Biochemist: The target is a bacterial anti-sigma factor antagonist: MRFTLKKDKSGVVVVGVEGQLIVGNRQELKQKVLDALEDGSRKFVIDFSKTGYIDSSGLGVLVSLSKKIREQGGELRLAGLNADLQTLFELTKLDTLFAITRTAEEALAAF

The starting binder is a nanobody: QVQLVESGGGLVQPGGSLRLSCAASGFTFSDYNMYWVRQPPGKGLEWVSGILAYVHIQIYADSVEGRFTIIRDNDKKMVYLQMTSLKTEDTAVYYCAKGTGPDEPFKGTYEGQGTQVTVSS

The two are predicted to dock like this:
Amino acid sequence: MRFTLKKDKSGVVVVGVEGQLIVGNRQELKQKVLDALEDGSRKFVIDFSKTGYIDSSGLGVLVSLSKKIREQGGELRLAGLNADLQTLFELTKLDTLFAITRTAEEALAAF
Amino acid sequence: QVQLVESGGGLVQPGGSLRLSCAASGFTFSDYNMYWVRQPPGKGLEWVSGILAYVHIQIYADSVEGRFTIIRDNDKKMVYLQMTSLKTEDTAVYYCAKGTGPDEPFKGTYEGQGTQVTVSS
């Protein structure tokens, strides 16, 4: 399980999630994003292209981050959900909460 | 007509517990995110907690996380706020709110009369 964080040349923070986002690791993701927000970043992509599974606690962190980023005038986009996760987001209407793209490159272009 | 009716407030000692209720009617309750907001004495409205429709994910303001629990019951069209470890700073009129929709997912409308919570020695 690994989180990667890179800032592109336009100032967008891209966070990669490898493996799973679950109760045992979601606070690391939360802290990495909140630290970048505190440092002044306002545009975020979370890239799930290497993510197989997200549990309810992981979803909770995504919702909380979306709210915190919006409160600071920022924007959070999600990218790369696999077919099962895309279906889960659609059936639960989470796709209406988040701006979701097929790839991180597509998300970067939408800023 | 959308109606939200809050109840369950009262006077409680610091460290105490209280459970607030919100009875909802006039809309398809299960389709909307629901929130609690509060108005401390002499201050504006402050967002406290929310619970999403469908997936029922709970979200909290930092000041209440770990102490408050939001609960929804779609069959009874009720939202609850279970409050524990209450502090004097929690003194406020508490309102529940109905979410407005996907474009503004964390905003709510239709505040009822509210219910007073007073935390005092």
């Amino acid at each position: 399980m690994r989180f990667t964080l890179k800032k592109d040349k336009s100032g967008v923070v891209v966070v990669g999630v490898e493996g799973q986002l679950i109760v045992g690791n979601r606070q690391e993701l939360k802290q990495k994003v909140l630290d970048a927000l505190e440092d002044g970043s306002r545009k975020f992509v979370i890239d799930f292209s290497k993510t197989g599974y997200i549990d309810s606690s992981g979803l909770g962190v995504l919702v909380s981050l979306s709210k915190k980023i919006r409160e600071q005038g920022g924007e959070l986009r999600l990218a790369g959900l696999n077919a099962d996760l895309q279906t889960l987001f659609e059936l639960t209407k989470l796709d209406t909460l988040f701006a979701i793209t097929r790839t991180a490159e597509e998300a970067l272009a939408a800023f | 007509q959308v109606q939200l009716v809050e109840s369950g407030g009262g006077l409680v000692q610091p460290g105490g517990s209280l459970r607030l209720s919100c009875a909802a009617s006039g809309f398809t309750f299960s389709d909307y995110n629901m929130y609690w907001v509060r108005q401390p004495p002499g201050k504006g409205l402050e967002w406290v907690s929310g619970i999403l429709a469908y997936v029922h994910i709970q979200i909290y303001a930092d000041s209440v996380e770990g102490r408050f629990t939001i609960i929804r019951d779609n069959d009874k069209k009720m939202v609850y706020l279970q409050m524990t470890s209450l502090k004097t700073e929690d003194t406020a009129v508490y309102y529940c709110a109905k979410g407005t929709g996907p474009d503004e997912p964390f905003k709510g409308t239709y505040e009822g009369q509210g219910t007073q919570v007073t935390v005092s020695s």

Where do they meet?

Structural biologist: On a mostly helical surface, where the target's hydrophobic L59, V63, L94 and L97 lie alongside its K67, K68 and K93. Numbering is sequential along each chain, without an antibody scheme. All structures and effects on binding here are computed, so treat them as plausible estimates rather than measurements.

Biochemist: What do the binder mutations P105→F and G108→Y do?

Structural biologist: Together they are predicted to stabilize the complex greatly, and this variant becomes the current lead. Proline rests on the target's R70 and L97, whereas phenylalanine spreads over K93, L94 and L97, a largely nonpolar bed for a ring. Binder D103 gains a backbone hydrogen bond to target T96, although binder L52 and F106 lose some packing. Y108 makes no lasting contact, so F105 is the likelier contributor, but the two aren't separated here.

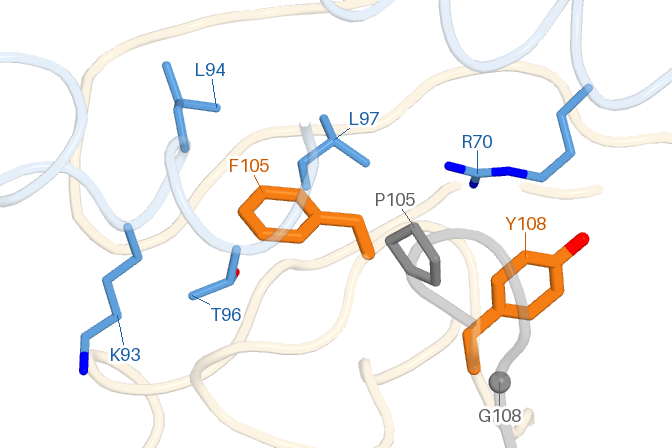
P105→F and G108→Y near target R70, K93, L94, T96 and L97, with old side chains gray, new ones orange and target residues blue. The close-ups each come from a single predicted structure, whose polar contacts are dashed; the discussion ignores those that don't recur across predictions.

Biochemist: How about I57→L with F105→L?

Structural biologist: That pair is expected to hurt badly. In the lead, binder I57 sits against target L59 and G60, and the F105 ring covers target K93, L94 and L97. The variant can't be placed reliably, so its contacts are unknown. Both replacements remain hydrophobic, which suggests that shape matters at one position or both.

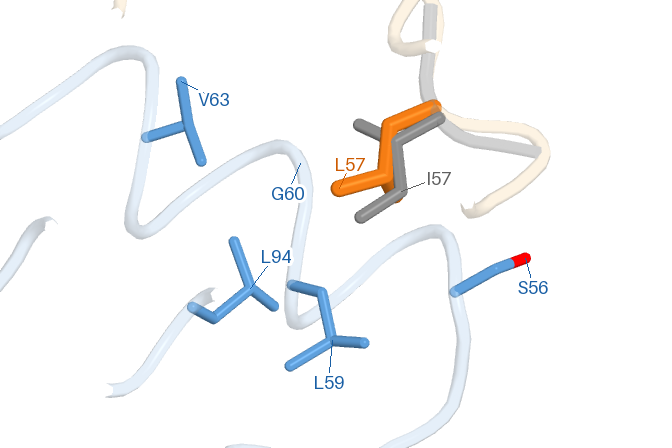
I57→L near target L59, G60, V63 and L94.

Biochemist: And Y54→V, V55→L and H56→N together?

Structural biologist: The predicted effect is negative, so the lead stands. Binder position 54 shifts from target K93 to T92, while 55 trades its packing on T92 for glancing contacts and 56 loses its faint touch on target S56. Some packing appears elsewhere, but binder D103 loses its hydrogen bond to target T96. The loop may fit less snugly, though no single mutation can be blamed.

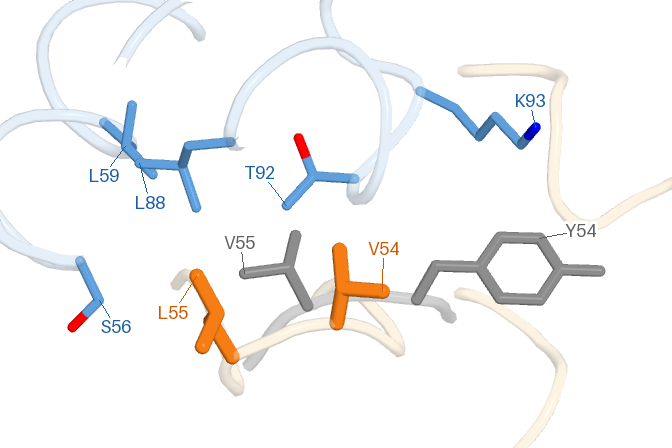
V55→L and Y54→V near target S56, L59, L88, T92 and K93.

Biochemist: What happens with I57→P and F105→N?

Structural biologist: They are predicted to destabilize the complex severely. No dependable arrangement replaces the lead's packing around target L59 and L94. Proline may distort the backbone, and asparagine is probably too small and polar to stand in for the ring.

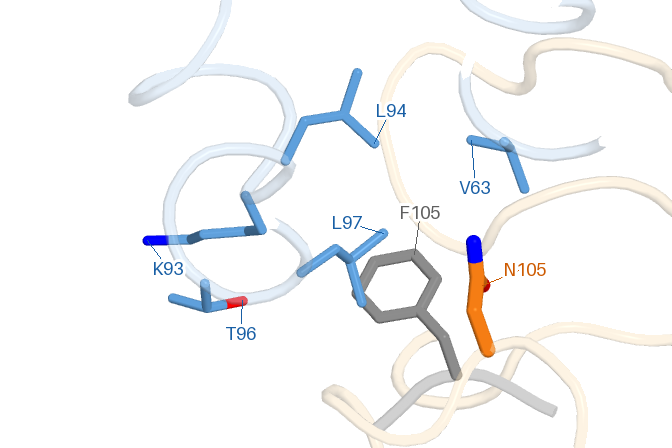
F105→N near target V63, K93, L94 and L97.

Biochemist: What about F105→Y alone?

Structural biologist: It is predicted to be harmful. Tyrosine keeps the contact with target L97 and hydrogen-bonds to the K93 backbone, but gives up packing on K93 and L94. The bond from binder D103 to target T96 also goes. Accommodating the hydroxyl seems to cost more than its new bond returns, and the lead keeps phenylalanine.

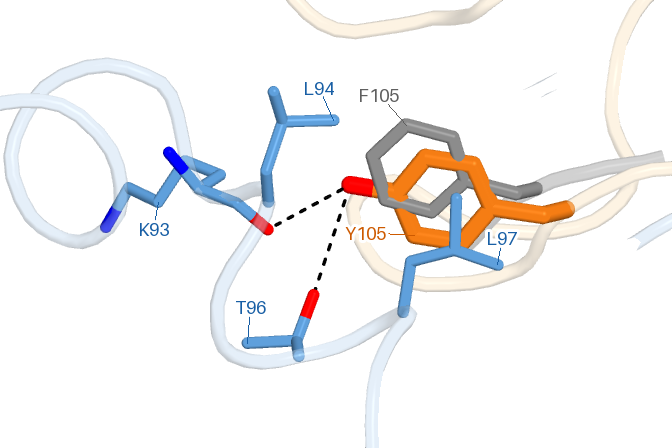
F105→Y near target K93, L94, T96 and L97.

Biochemist: How does the combination of H56→N, I59→V and D103→S fare?

Structural biologist: It is expected to help, and all three mutations enter the current lead. Binder N56 only grazes target S56, as histidine does, and V59 preserves the packing on target V63. Binder S103 keeps the backbone hydrogen bond to target T96 and now also packs against it. That closer fit could explain the gain, but the other mutations may contribute.

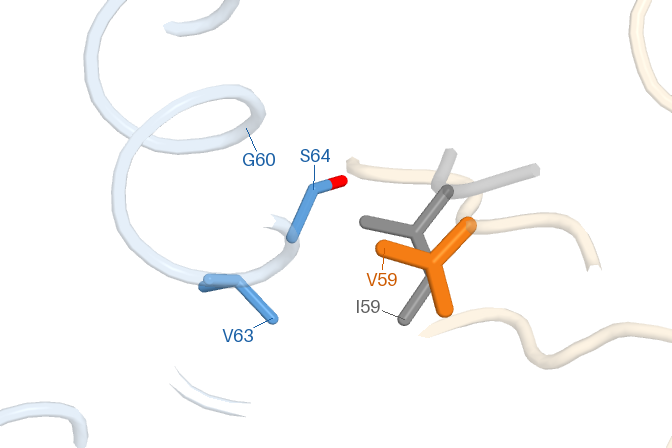
I59→V near target G60, V63 and S64.

Biochemist: From there, what do I57→N and F106→D do?

Structural biologist: The predicted effect is strongly negative. In the lead, I57 covers target L59 and G60, and F106 lies against target V63 and K67. The variant has no trustworthy docked position. Aspartate could in principle pair with the lysine, but these surfaces probably need nonpolar cover.

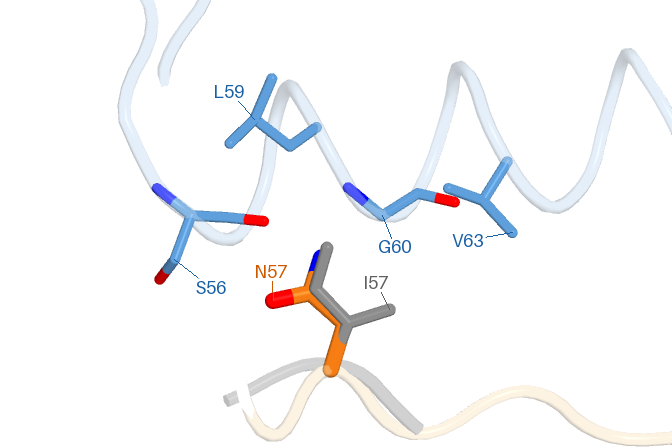
I57→N, laid onto the earlier design's pose, near target S56, L59, G60 and V63.

Biochemist: And Y54→E with N56→S?

Structural biologist: This variant is predicted to be very harmful. Binder Y54 leans on target T92 and K93 in the lead, while N56 makes little contact. With both mutated, the binder's placement becomes uncertain. Perhaps a negative charge near the lysine can't replace a broad ring, though the serine may also disturb the loop.

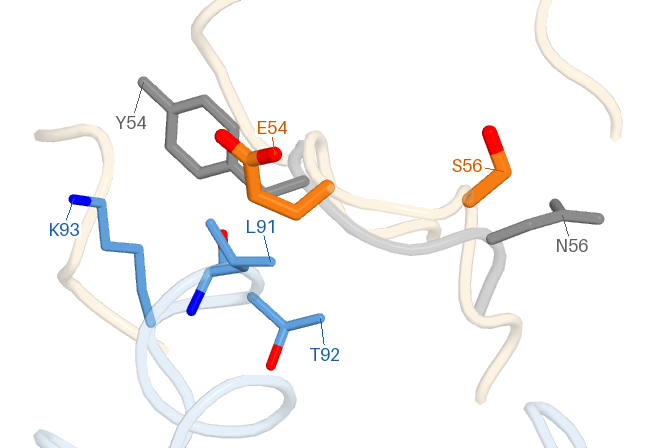
Y54→E and N56→S near target L91, T92 and K93.

Biochemist: What does V55→G do?

Structural biologist: It is predicted to stabilize the complex, and it joins the current lead. Valine packs against target T92, whereas glycine only brushes T92 and S56. Binder I57 now shifts from target G60 to T92, binder V59 picks up G60, and binder D62 gains a salt bridge to target K30. Removing a side chain apparently gives its neighbors the room or flexibility to settle better.

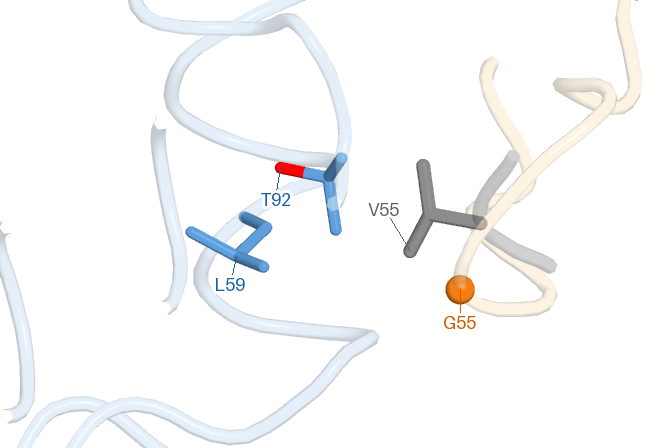
V55→G near target L59 and T92.

Biochemist: How about G55→L, N56→Y and F106→Y?

Structural biologist: Together they are expected to hurt a great deal. The lead's G55 and N56 sit lightly by target S56, and its F106 rests on target V63 and K67. No convincing complex emerges for the variant. Every replacement adds bulk, so crowding is plausible, but there are no contacts to locate it.

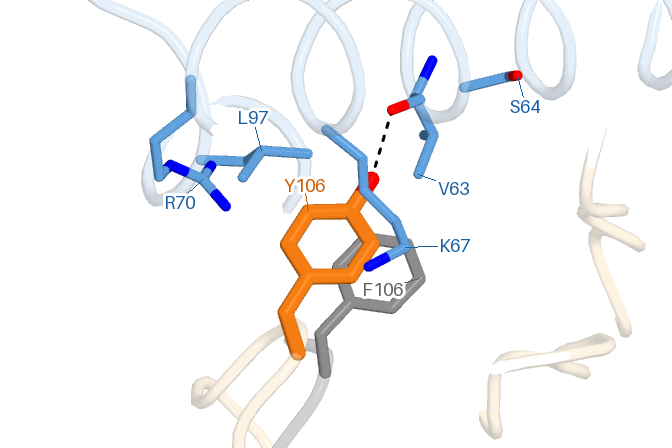
F106→Y near target V63, S64, K67, R70 and L97.

Biochemist: What about S103→F with F105→Y?

Structural biologist: The pair is predicted to destabilize the complex. Binder F103 reaches target K93 but loses serine's hydrogen bond and packing with T96. Binder Y105 again bonds to the target's K93 backbone and keeps only L97 as a packing partner. Since that tyrosine is unfavorable alone, the share due to F103 is unclear.

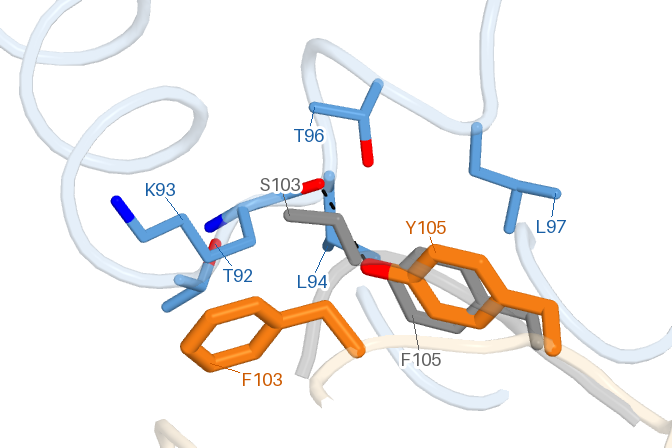
F105→Y and S103→F near target K93, L94, T96 and L97.

Biochemist: And V59→I with S103→T?

Structural biologist: They are predicted to be harmless but bring no clear gain, so the lead is unchanged. Isoleucine covers target G60 and V63 just as valine does. Threonine still packs against target T96 without the hydrogen bond, and binder F105 loses its contact with target K93. These conservative swaps seem to preserve enough of the fit.

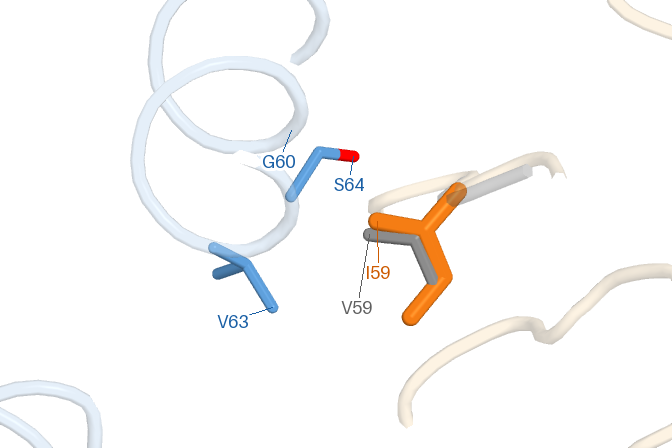
V59→I near target G60, V63 and S64.

Biochemist: What happens with F106→L?

Structural biologist: Its predicted effect is large and negative. Phenylalanine lies across target V63 and K67, and with leucine the binder has no reliable placement. As this is a lone mutation, it suggests that hydrophobicity is insufficient here. A flat ring probably spans the valine and the lysine's hydrocarbon stem better.

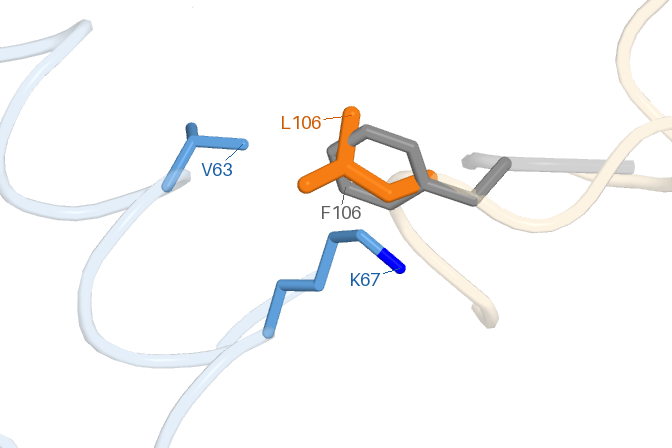
F106→L near target V63 and K67.

Biochemist: And N56→I?

Structural biologist: It is expected to hurt severely. Either side chain merely skims target S56, so the contacts don't explain the result. One possibility is that isoleucine, which branches next to the backbone, resists a loop shape that asparagine and histidine allow.

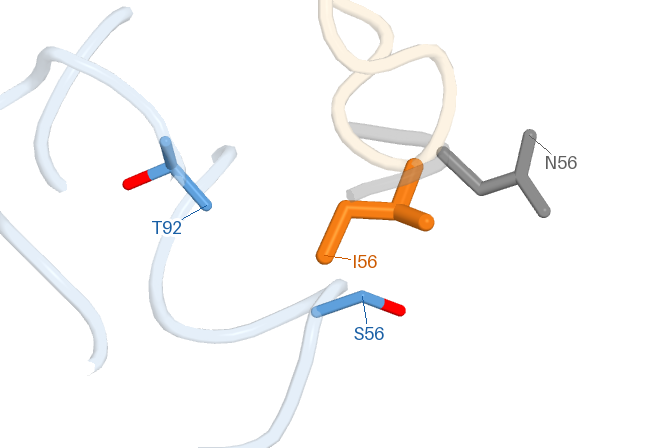
N56→I near target S56 and T92.

Biochemist: How do Y54→V, G55→L and F105→Y fare?

Structural biologist: They are predicted to be highly harmful. Binder V54 keeps target T92 but exchanges K93 for L94. Binder L55 settles on T92 while I57 loses it, hinting that the two compete for that spot. Binder Y105 retains only target L97. Several losses of fit may be adding up.

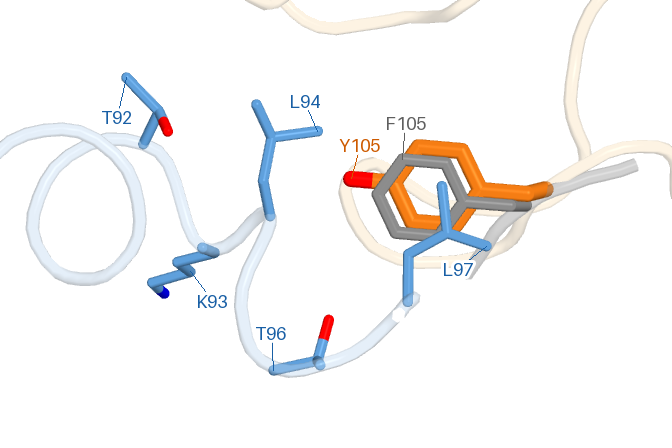
F105→Y near target T92, K93, L94, T96 and L97.

Biochemist: What about L52→I with V59→T?

Structural biologist: That variant is predicted to destabilize the complex sharply. Binder position 52 moves its faint contact from target L94 to T92, and threonine meets target G60 and V63 as valine does. Such small shifts hardly explain it. Burying a hydroxyl against nonpolar surface may be costly, or the new branching at 52 may disturb the loop.

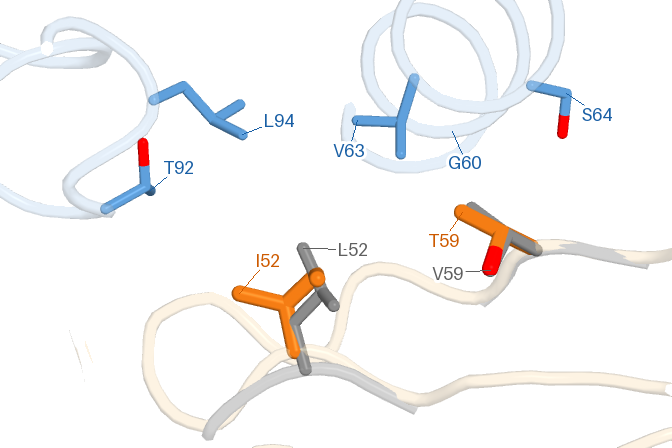
V59→T and L52→I near target G60, V63, S64, T92 and L94.

Biochemist: Which design comes out best overall?

Structural biologist: The one carrying V55→G, H56→N, I59→V, D103→S, P105→F and G108→Y. It is predicted to form a far more stable complex than the start, with a confidently modelled interface. Its sequence is: QVQLVESGGGLVQPGGSLRLSCAASGFTFSDYNMYWVRQPPGKGLEWVSGILAYGNIQVYADSVEGRFTIIRDNDKKMVYLQMTSLKTEDTAVYYCAKGTGPSEFFKYTYEGQGTQVTVSS

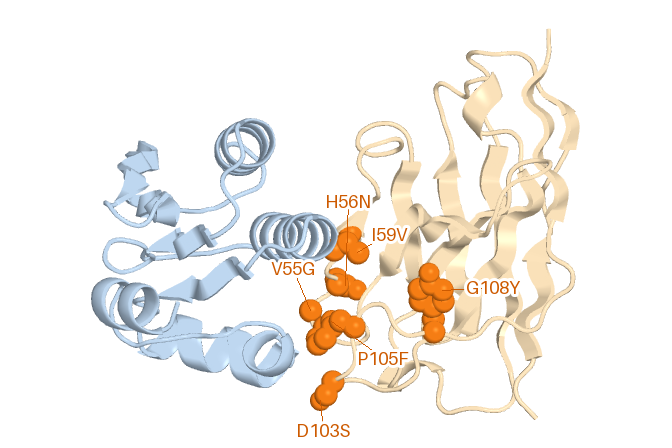
The whole final complex, with the target pale blue, the binder pale orange and side chains that differ from the start as orange spheres.

Biochemist: So what does this target want from a binder?

Structural biologist: The predictions favor two phenylalanines: binder F105 on target K93, L94 and L97, and binder F106 on target V63 and K67. Beside them, they favor isoleucine at binder 57 against target L59 and T92, and valine or isoleucine at 59 against target G60 and V63. In the adjoining binder loop, the preferred combination is Y54 on target T92 and K93, a space-saving glycine at 55, and asparagine at 56. Serine or threonine at binder 103 suits target T96.

Around that core, the best design has W47 against target K67, D62 salt-bridging to target K30 and K68, and E65 meeting target Q27 and K30, though no variant tests these positions.

The clearest things to avoid, from single mutations, are tyrosine at binder 105, leucine at 106 and isoleucine at 56. Combined mutations also argue, less directly, against polar side chains at 57, 59 and 106, and against bulk at 55. Overall, the predictions favor closely fitted nonpolar packing, supported by loop residues that matter even when they scarcely touch the target.